# Substitutions in a nanobody directed at MraZ

The target was the bacterial transcriptional regulator MraZ.

Target sequence: MIFSGEYEHRIDTQGRIAIPARFKTAFTDGIVLGRAYDACVIAYTPEEWERAASEIAKQPATSATARRLARLTFAGAFSANLDRIGRVVIPQQLRDYADLIEDVVIIGTGRFIEIWSSAAWAEERQTLDTEASAIAESAPSTPTENEQANGFVRNHQSESGE

Starting nanobody, numbered sequentially along the chain: QVKLEESGGGSVQAGGSLRLSCAASGHILRIIRSGWFRQVPGKEREGVARIRTGSGYTWYADSVRDRFTISQDNAKNTVYLQMNSLKLEDTAIYYCTLLVPLEDLGGFPVPVWGQGTQVTVSS

Backbone model:
Amino acid sequence: MIFSGEYEHRIDTQGRIAIPARFKTAFTDGIVLGRAYDACVIAYTPEEWERAASEIAKQPATSATARRLARLTFAGAFSANLDRIGRVVIPQQLRDYADLIEDVVIIGTGRFIEIWSSAAWAEERQTLDTEASAIAESAPSTPTENEQANGFVRNHQSESGE
Amino acid sequence: QVKLEESGGGSVQAGGSLRLSCAASGHILRIIRSGWFRQVPGKEREGVARIRTGSGYTWYADSVRDRFTISQDNAKNTVYLQMNSLKLEDTAIYYCTLLVPLEDLGGFPVPVWGQGTQVTVSS
């Protein structure tokens, strides 16, 4: 499944959020909650979690940076299941990390979803709007953010594309 | 390493005021957000107030709304909690926390916690 869209939700007093109905079938076999680099929560399908975790685990154990990243990633990851009405409990540690207290926004990012506080998302959205404007002003080529985020340029024109 | 030092706690009569300070030291690229939590022994820790450094957006627990004010001095890497009209139920250990990016982990945000400062409200 490709996750897309922006969905306003609330977190309840028990720390539960409802997963958007169109996303529920992707999490039939479970959900893995973790910390993102942007102070938000990532929610993975089990398949996407295995892929993401494998990339972290490939790093050499002799690297202090790799060991620290693995601790942050794996010790901060929590496996769960949706309840009968499609809700998941967000652990307190992740709620504290991402400021998930009242109003939240769930967004699709393609391979997984992210859960943001509404205040943090408003700040990020303003940043994204600024970046989109700057890209439109600087070049004729448009929306390559996903390709740049992957660190891979599909353009073979080394003398003109850079 | 980032370290936090809380100060300004102590004993006060109900209806009184205290101002807590939390000074951050060490190498700090920036602070994403700051907050205050409190814990009564034997109970779970609860969030009291938060402030996002960029926007200045604040949040307060219902139990302290309109009595407590969180503020920040980014030049000093210090966050404050002004506590007015204190009640007996405000007695707790107060902890500050900052969310800061770690430079050697590509900017990965990590929470940093203070050791706590006791606030005691008496009748």

All structures and binding outcomes described here came from computation rather than experiment.

## R to N at position 50 and R to H at position 52

Predicted binding for this double CDR2 variant was weaker than for the starting design, which remained the running best. Binder R50 had formed salt bridges with target D96 and D99, hydrogen-bonded to the D96 backbone and rested against I101. Binder R52 had paired with target D99 and E123. The shorter N50 and H52 each hydrogen-bonded to D99, and H52 still lay against target A119 and A120, but their salt bridges were gone, as was that between binder R33 and target D99. Removing positive charge from an acidic surface probably explained the loss, although the candidate could not separate the two substitutions.

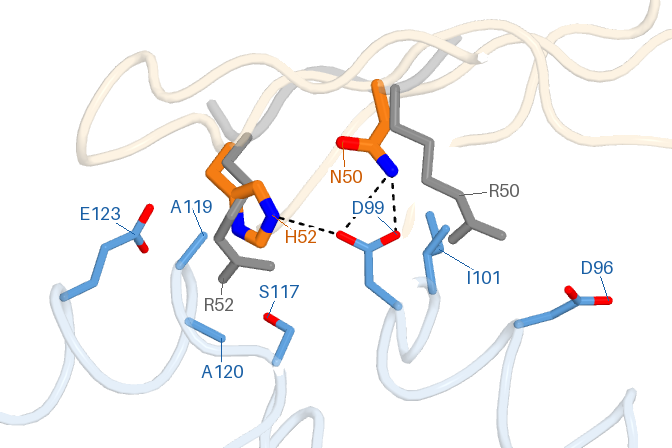
R to N at position 50 and R to H at position 52 near target D96, D99 and E123, with old side chains gray, new ones orange and target residues blue. Dashes in these pictures mark polar contacts in a single prediction; some don't hold up in repeat predictions, and the text doesn't count them.

## G to S at position 106 and P to V at position 111

This CDR3 candidate was likely on par with the running best in predicted binding, and it was not kept. Binder G106 had grazed target Y37, whereas S106 found no stable partner. Binder P111 had only brushed target R35, and V111 settled against target Y97. The added nonpolar contact brought no evident net benefit.

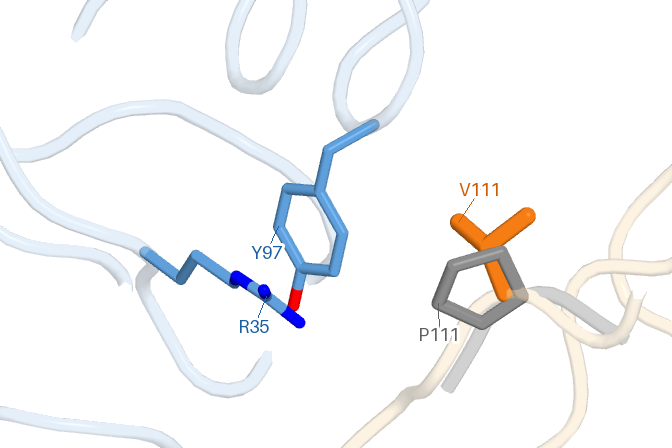
P to V at position 111, shown with target R35 and Y97.

## L to Y at position 99

The predicted outcome was a large loss of affinity. Binder L99, in CDR3, had packed against target Y97, and the tyrosine did so too. Nearby, however, target D96 lost its contact with binder F37 and its salt bridge and backbone hydrogen bond with binder R50. The larger ring may have disturbed the fit around D96, a cost that a new contact between binder L105 and target L72 did not offset.

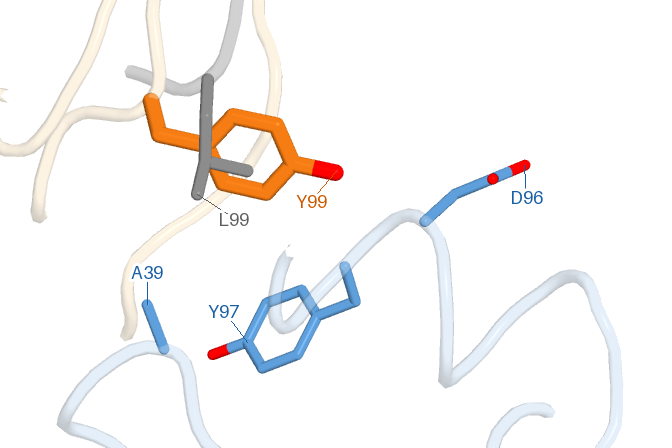
L to Y at position 99, shown with target A39, D96 and Y97.

## Y to H at position 57

This CDR2 substitution was predicted to strengthen binding, and the candidate became the running best. Binder Y57 had rested on A119, in a target helix, and the smaller histidine ring did the same. Elsewhere, binder L105 lost contact with target T65, and binder V110 with target L72. The contacts did not explain the gain.

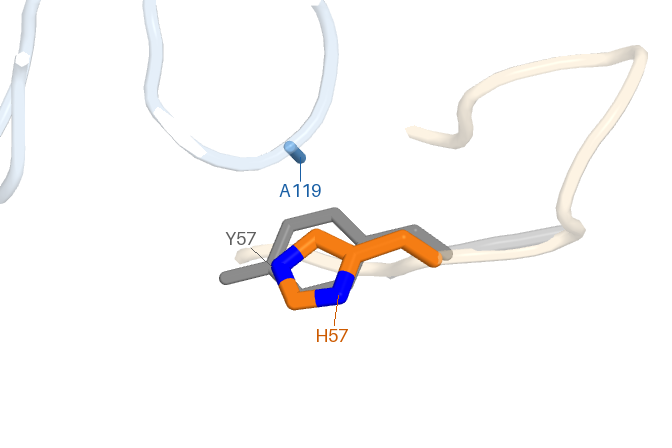
Y to H at position 57, shown with target A119.

## R to P at position 33 and L to Y at position 105

Modelled binding strength was far lower than for the running best, and no reliable pose was obtained. Binder R33, in CDR1, had formed a salt bridge with target D99 and a hydrogen bond to the D96 backbone. Proline can supply neither, and it also constrains the main chain. Binder L105, in CDR3, had lain against target R68, where a tyrosine would need more room. Either substitution, or both, could have been responsible.

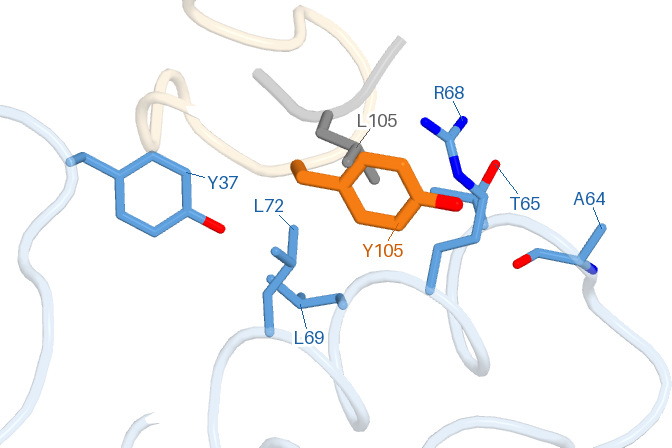
L to Y at position 105, with the variant laid onto the earlier design's pose near target T65, R68, L69 and L72.

## L to T at position 99

The threonine candidate was predicted to be a much poorer binder than the running best. Its position on the target was too uncertain for new contacts to be assigned. Threonine is shorter and more polar than leucine and branches closer to the backbone, so it may have been unable to reproduce the fit of binder L99 against target Y97.

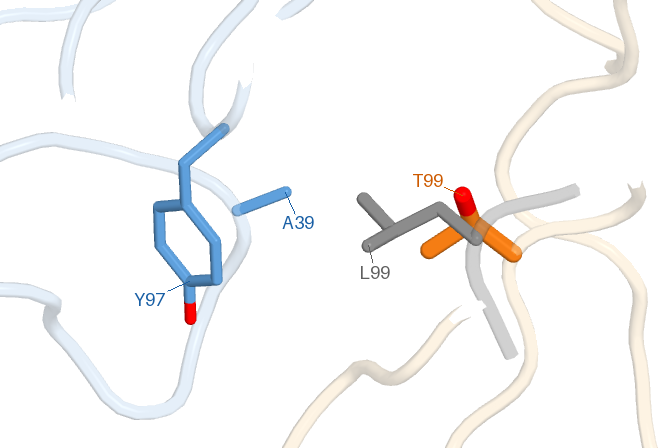
L to T at position 99, shown with target A39 and Y97.

## R to Y at position 50

A large loss of affinity was predicted. Binder Y50 packed against target D99 and I101 but lacked the arginine's salt bridges to D96 and D99 and its hydrogen bond to the D96 backbone. Binder D62 also came close to target E102, bringing like charges together. As with the earlier asparagine, a neutral side chain appeared to be a poor match for these aspartates.

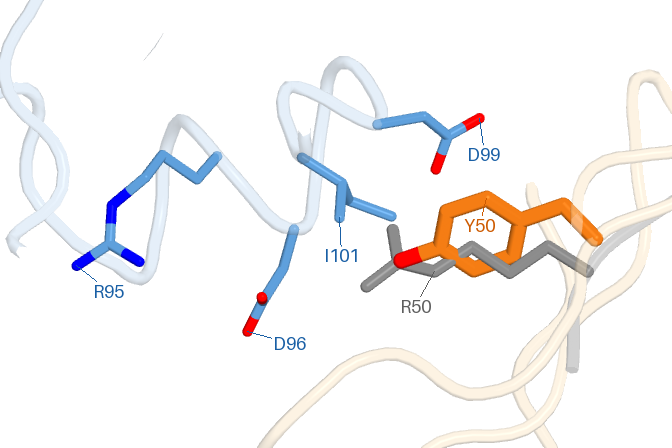
R to Y at position 50, shown with target D96, D99 and I101.

## P to M at position 111

This substitution was predicted to leave binding about unchanged, and the running best was retained. Where proline had skimmed target R35, the longer methionine reached target D96 and Y97. Some packing was gained elsewhere, but binder R50 lost its hydrogen bond to the target D96 backbone, and binder R52 its salt bridge with target D99. Together with the earlier valine, this suggested a tolerant position where extra contact offered little.

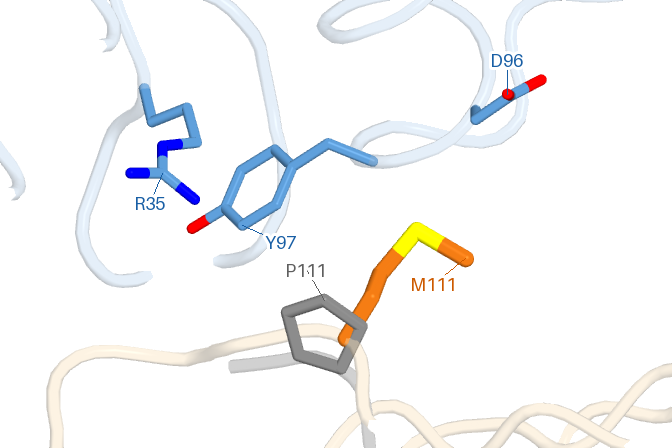
P to M at position 111, shown with target R35, D96 and Y97.

## L to I at position 99 and F to I at position 108

Computed binding for this CDR3 variant fell far below that of the running best. Binder I99 hardly reached target Y97, against which leucine had packed. Binder F108 had spread across target R35, Y37 and L72, but I108 kept only Y37. New backbone hydrogen bonds from binder P109 to target R35 and Y97 did not compensate. Isoleucine is as hydrophobic as the residues it replaced, so shape and reach were the likely problem, though the share of each substitution was unresolved.

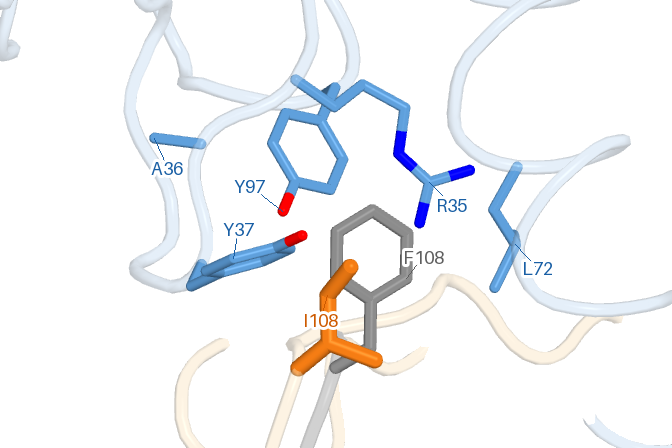
F to I at position 108, shown with target R35, Y37 and L72.

## R to M at position 33

In the predictions, this candidate bound much more poorly than the running best. Binder M33 still lay against target D99, but the salt bridge and the hydrogen bond to the D96 backbone disappeared. Binder F37, R50 and R52 also lost interactions with these aspartates. Because methionine preserves much of arginine's length, the result pointed to the charged, hydrogen-bonding tip as the important feature.

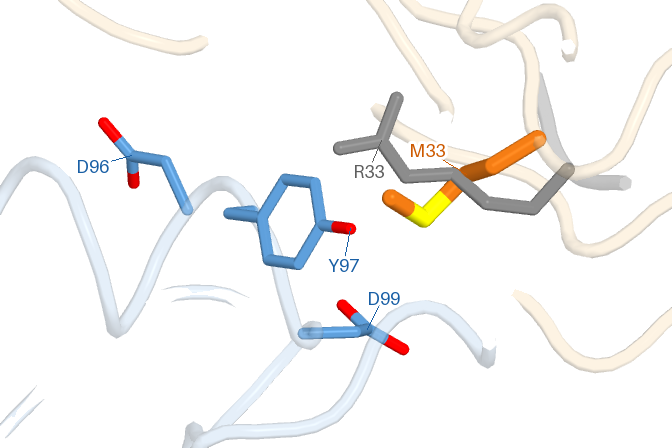
R to M at position 33, shown with target D96, Y97 and D99.

## R to H at position 52

The predicted outcome of this substitution on its own was a steep drop in affinity. Binder H52 hydrogen-bonded to target D99 and touched A120, but it no longer linked D99 and E123 through salt bridges. The salt bridge from binder R33 to target D99 was lost again, along with contacts of binder F37 and R50 to target D96. Histidine, shorter and mostly uncharged at neutral pH, probably could not replace arginine between these acidic residues.

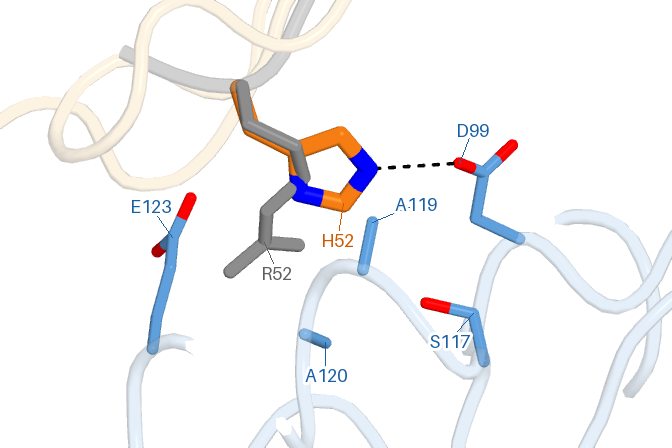
R to H at position 52, shown with target D99, A120 and E123.

## S to K at position 55 and L to D at position 105

This pair was predicted to weaken binding greatly, and the complex could not be modelled with confidence. Binder S55, in CDR2, had hydrogen-bonded to target E123 through both side chain and backbone. Lysine might have been too long for that close arrangement, while aspartate at position 105 removed the nonpolar surface that had met target R68. Both new charges looked complementary to the neighboring target residues, yet the combination fared badly, and the loss could not be assigned to either.

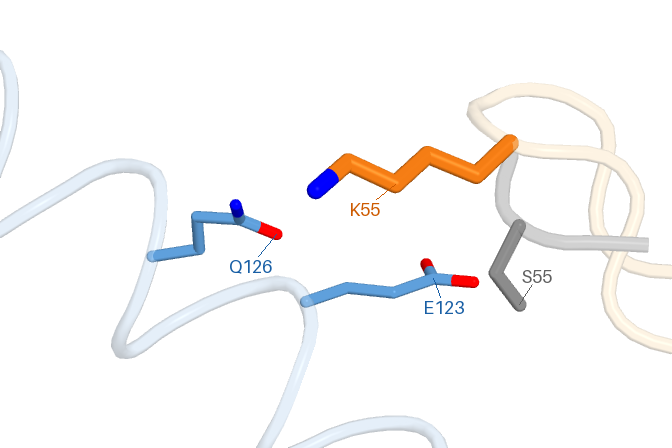
S to K at position 55, shown with target E123 and Q126.

## G to N at position 54 and G to Q at position 106

Predicted binding was stronger than for the running best, so both substitutions were carried forward. Binder G54, in CDR2, had lacked a stable partner, and N54 made only slight contact with target E123. Binder Q106 packed against L69 in a target helix, whereas glycine had merely grazed Y37.

Elsewhere, binder I32 met target A39, binder framework residue R65 formed a salt bridge with target E102, and the backbone of binder D104 hydrogen-bonded to target T65. The backbone hydrogen bond from binder S55 to target E123 and the contact of binder P109 with target A39 were lost. Glutamine's greater reach may have helped where serine had found no partner, but neither substitution was tested alone.

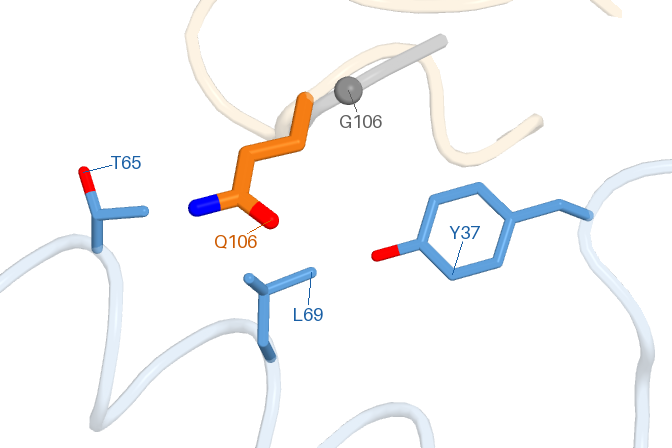
G to Q at position 106, shown with target Y37, T65 and L69.

## G to S at position 107

This CDR3 candidate was expected to be a far poorer binder than the running best. Binder G107 had brushed target Y37, and serine made only marginal contact with Y37, L69 and L72. Despite some gains elsewhere, binder D104 lost its salt bridge with target R68 and its backbone hydrogen bond to T65, and binder I32 left target A39. The loop may have needed glycine's small size or backbone freedom to seat against this helix.

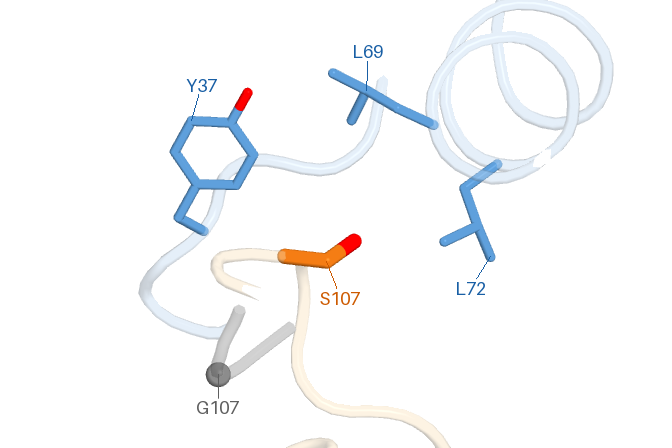
G to S at position 107, with the old binder laid onto the new pose near target Y37, L69 and L72.

## L to F at position 99 and D to P at position 104

The prediction was a large loss of affinity. Binder F99 touched target A39 as well as Y97, but binder F37 lost contact with target D96, as it had with tyrosine at position 99. Binder R33 also lost its salt bridge with target D99. P104 only skimmed target T65, giving up the aspartate's backbone hydrogen bond to that residue and its salt bridge with R68. Both substitutions plausibly contributed.

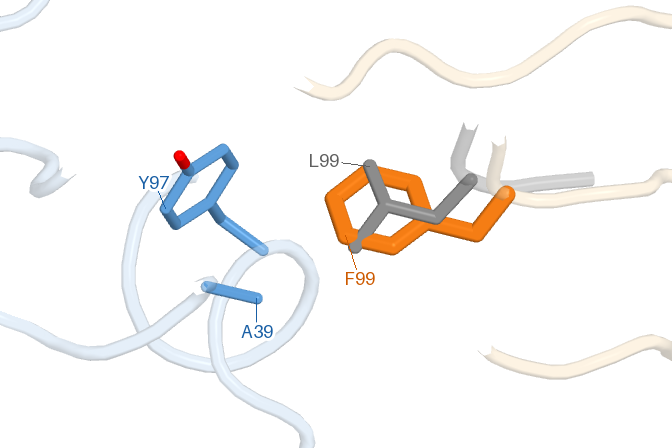
L to F at position 99, shown with target A39 and Y97.

## The final design and what the target favored

The best design overall carried Y to H at position 57, G to N at position 54 and G to Q at position 106. It was predicted to bind far better than the starting nanobody, with a confidently modelled interface.

Final sequence: QVKLEESGGGSVQAGGSLRLSCAASGHILRIIRSGWFRQVPGKEREGVARIRTNSGHTWYADSVRDRFTISQDNAKNTVYLQMNSLKLEDTAIYYCTLLVPLEDLQGFPVPVWGQGTQVTVSS

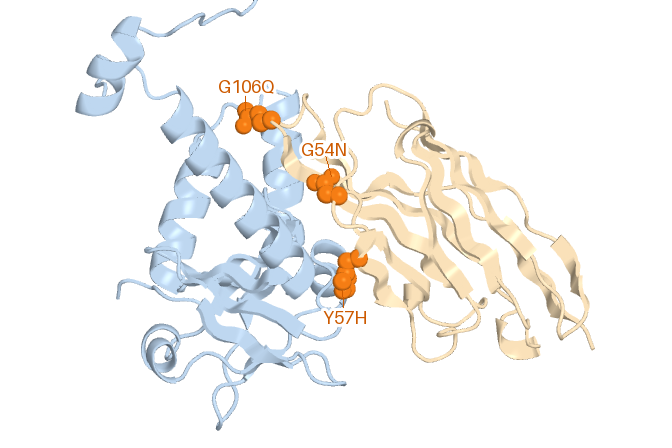
The whole final complex, with the target pale blue, the binder pale orange and side chains that differ from the start as orange spheres.

The predictions favored long, positively charged side chains against the acidic patch of target D96, D99 and E123. Arginines at binder positions 33, 50 and 52 supplied these, and every candidate that replaced one lost predicted affinity. Around them, binder S55 hydrogen-bonded to target E123, W59 covered target I101, and histidine was preferred to tyrosine at position 57, beside target A119.

In CDR3, the predictions favored a precise fit. Leucine at position 99 suited target Y97, and candidates with aromatic or beta-branched replacements fared much worse. The best design also kept the ring of binder F108 across target R35, Y37, L69 and L72, with binder D104 and L105 against target R68, although these positions were changed only in pairs. Positions 54 and 106 accepted amide side chains together, and position 111 tolerated other nonpolar residues without benefit. The changes to avoid, according to the predictions, were neutralizing the arginines, reshaping L99 and adding a side chain at G107.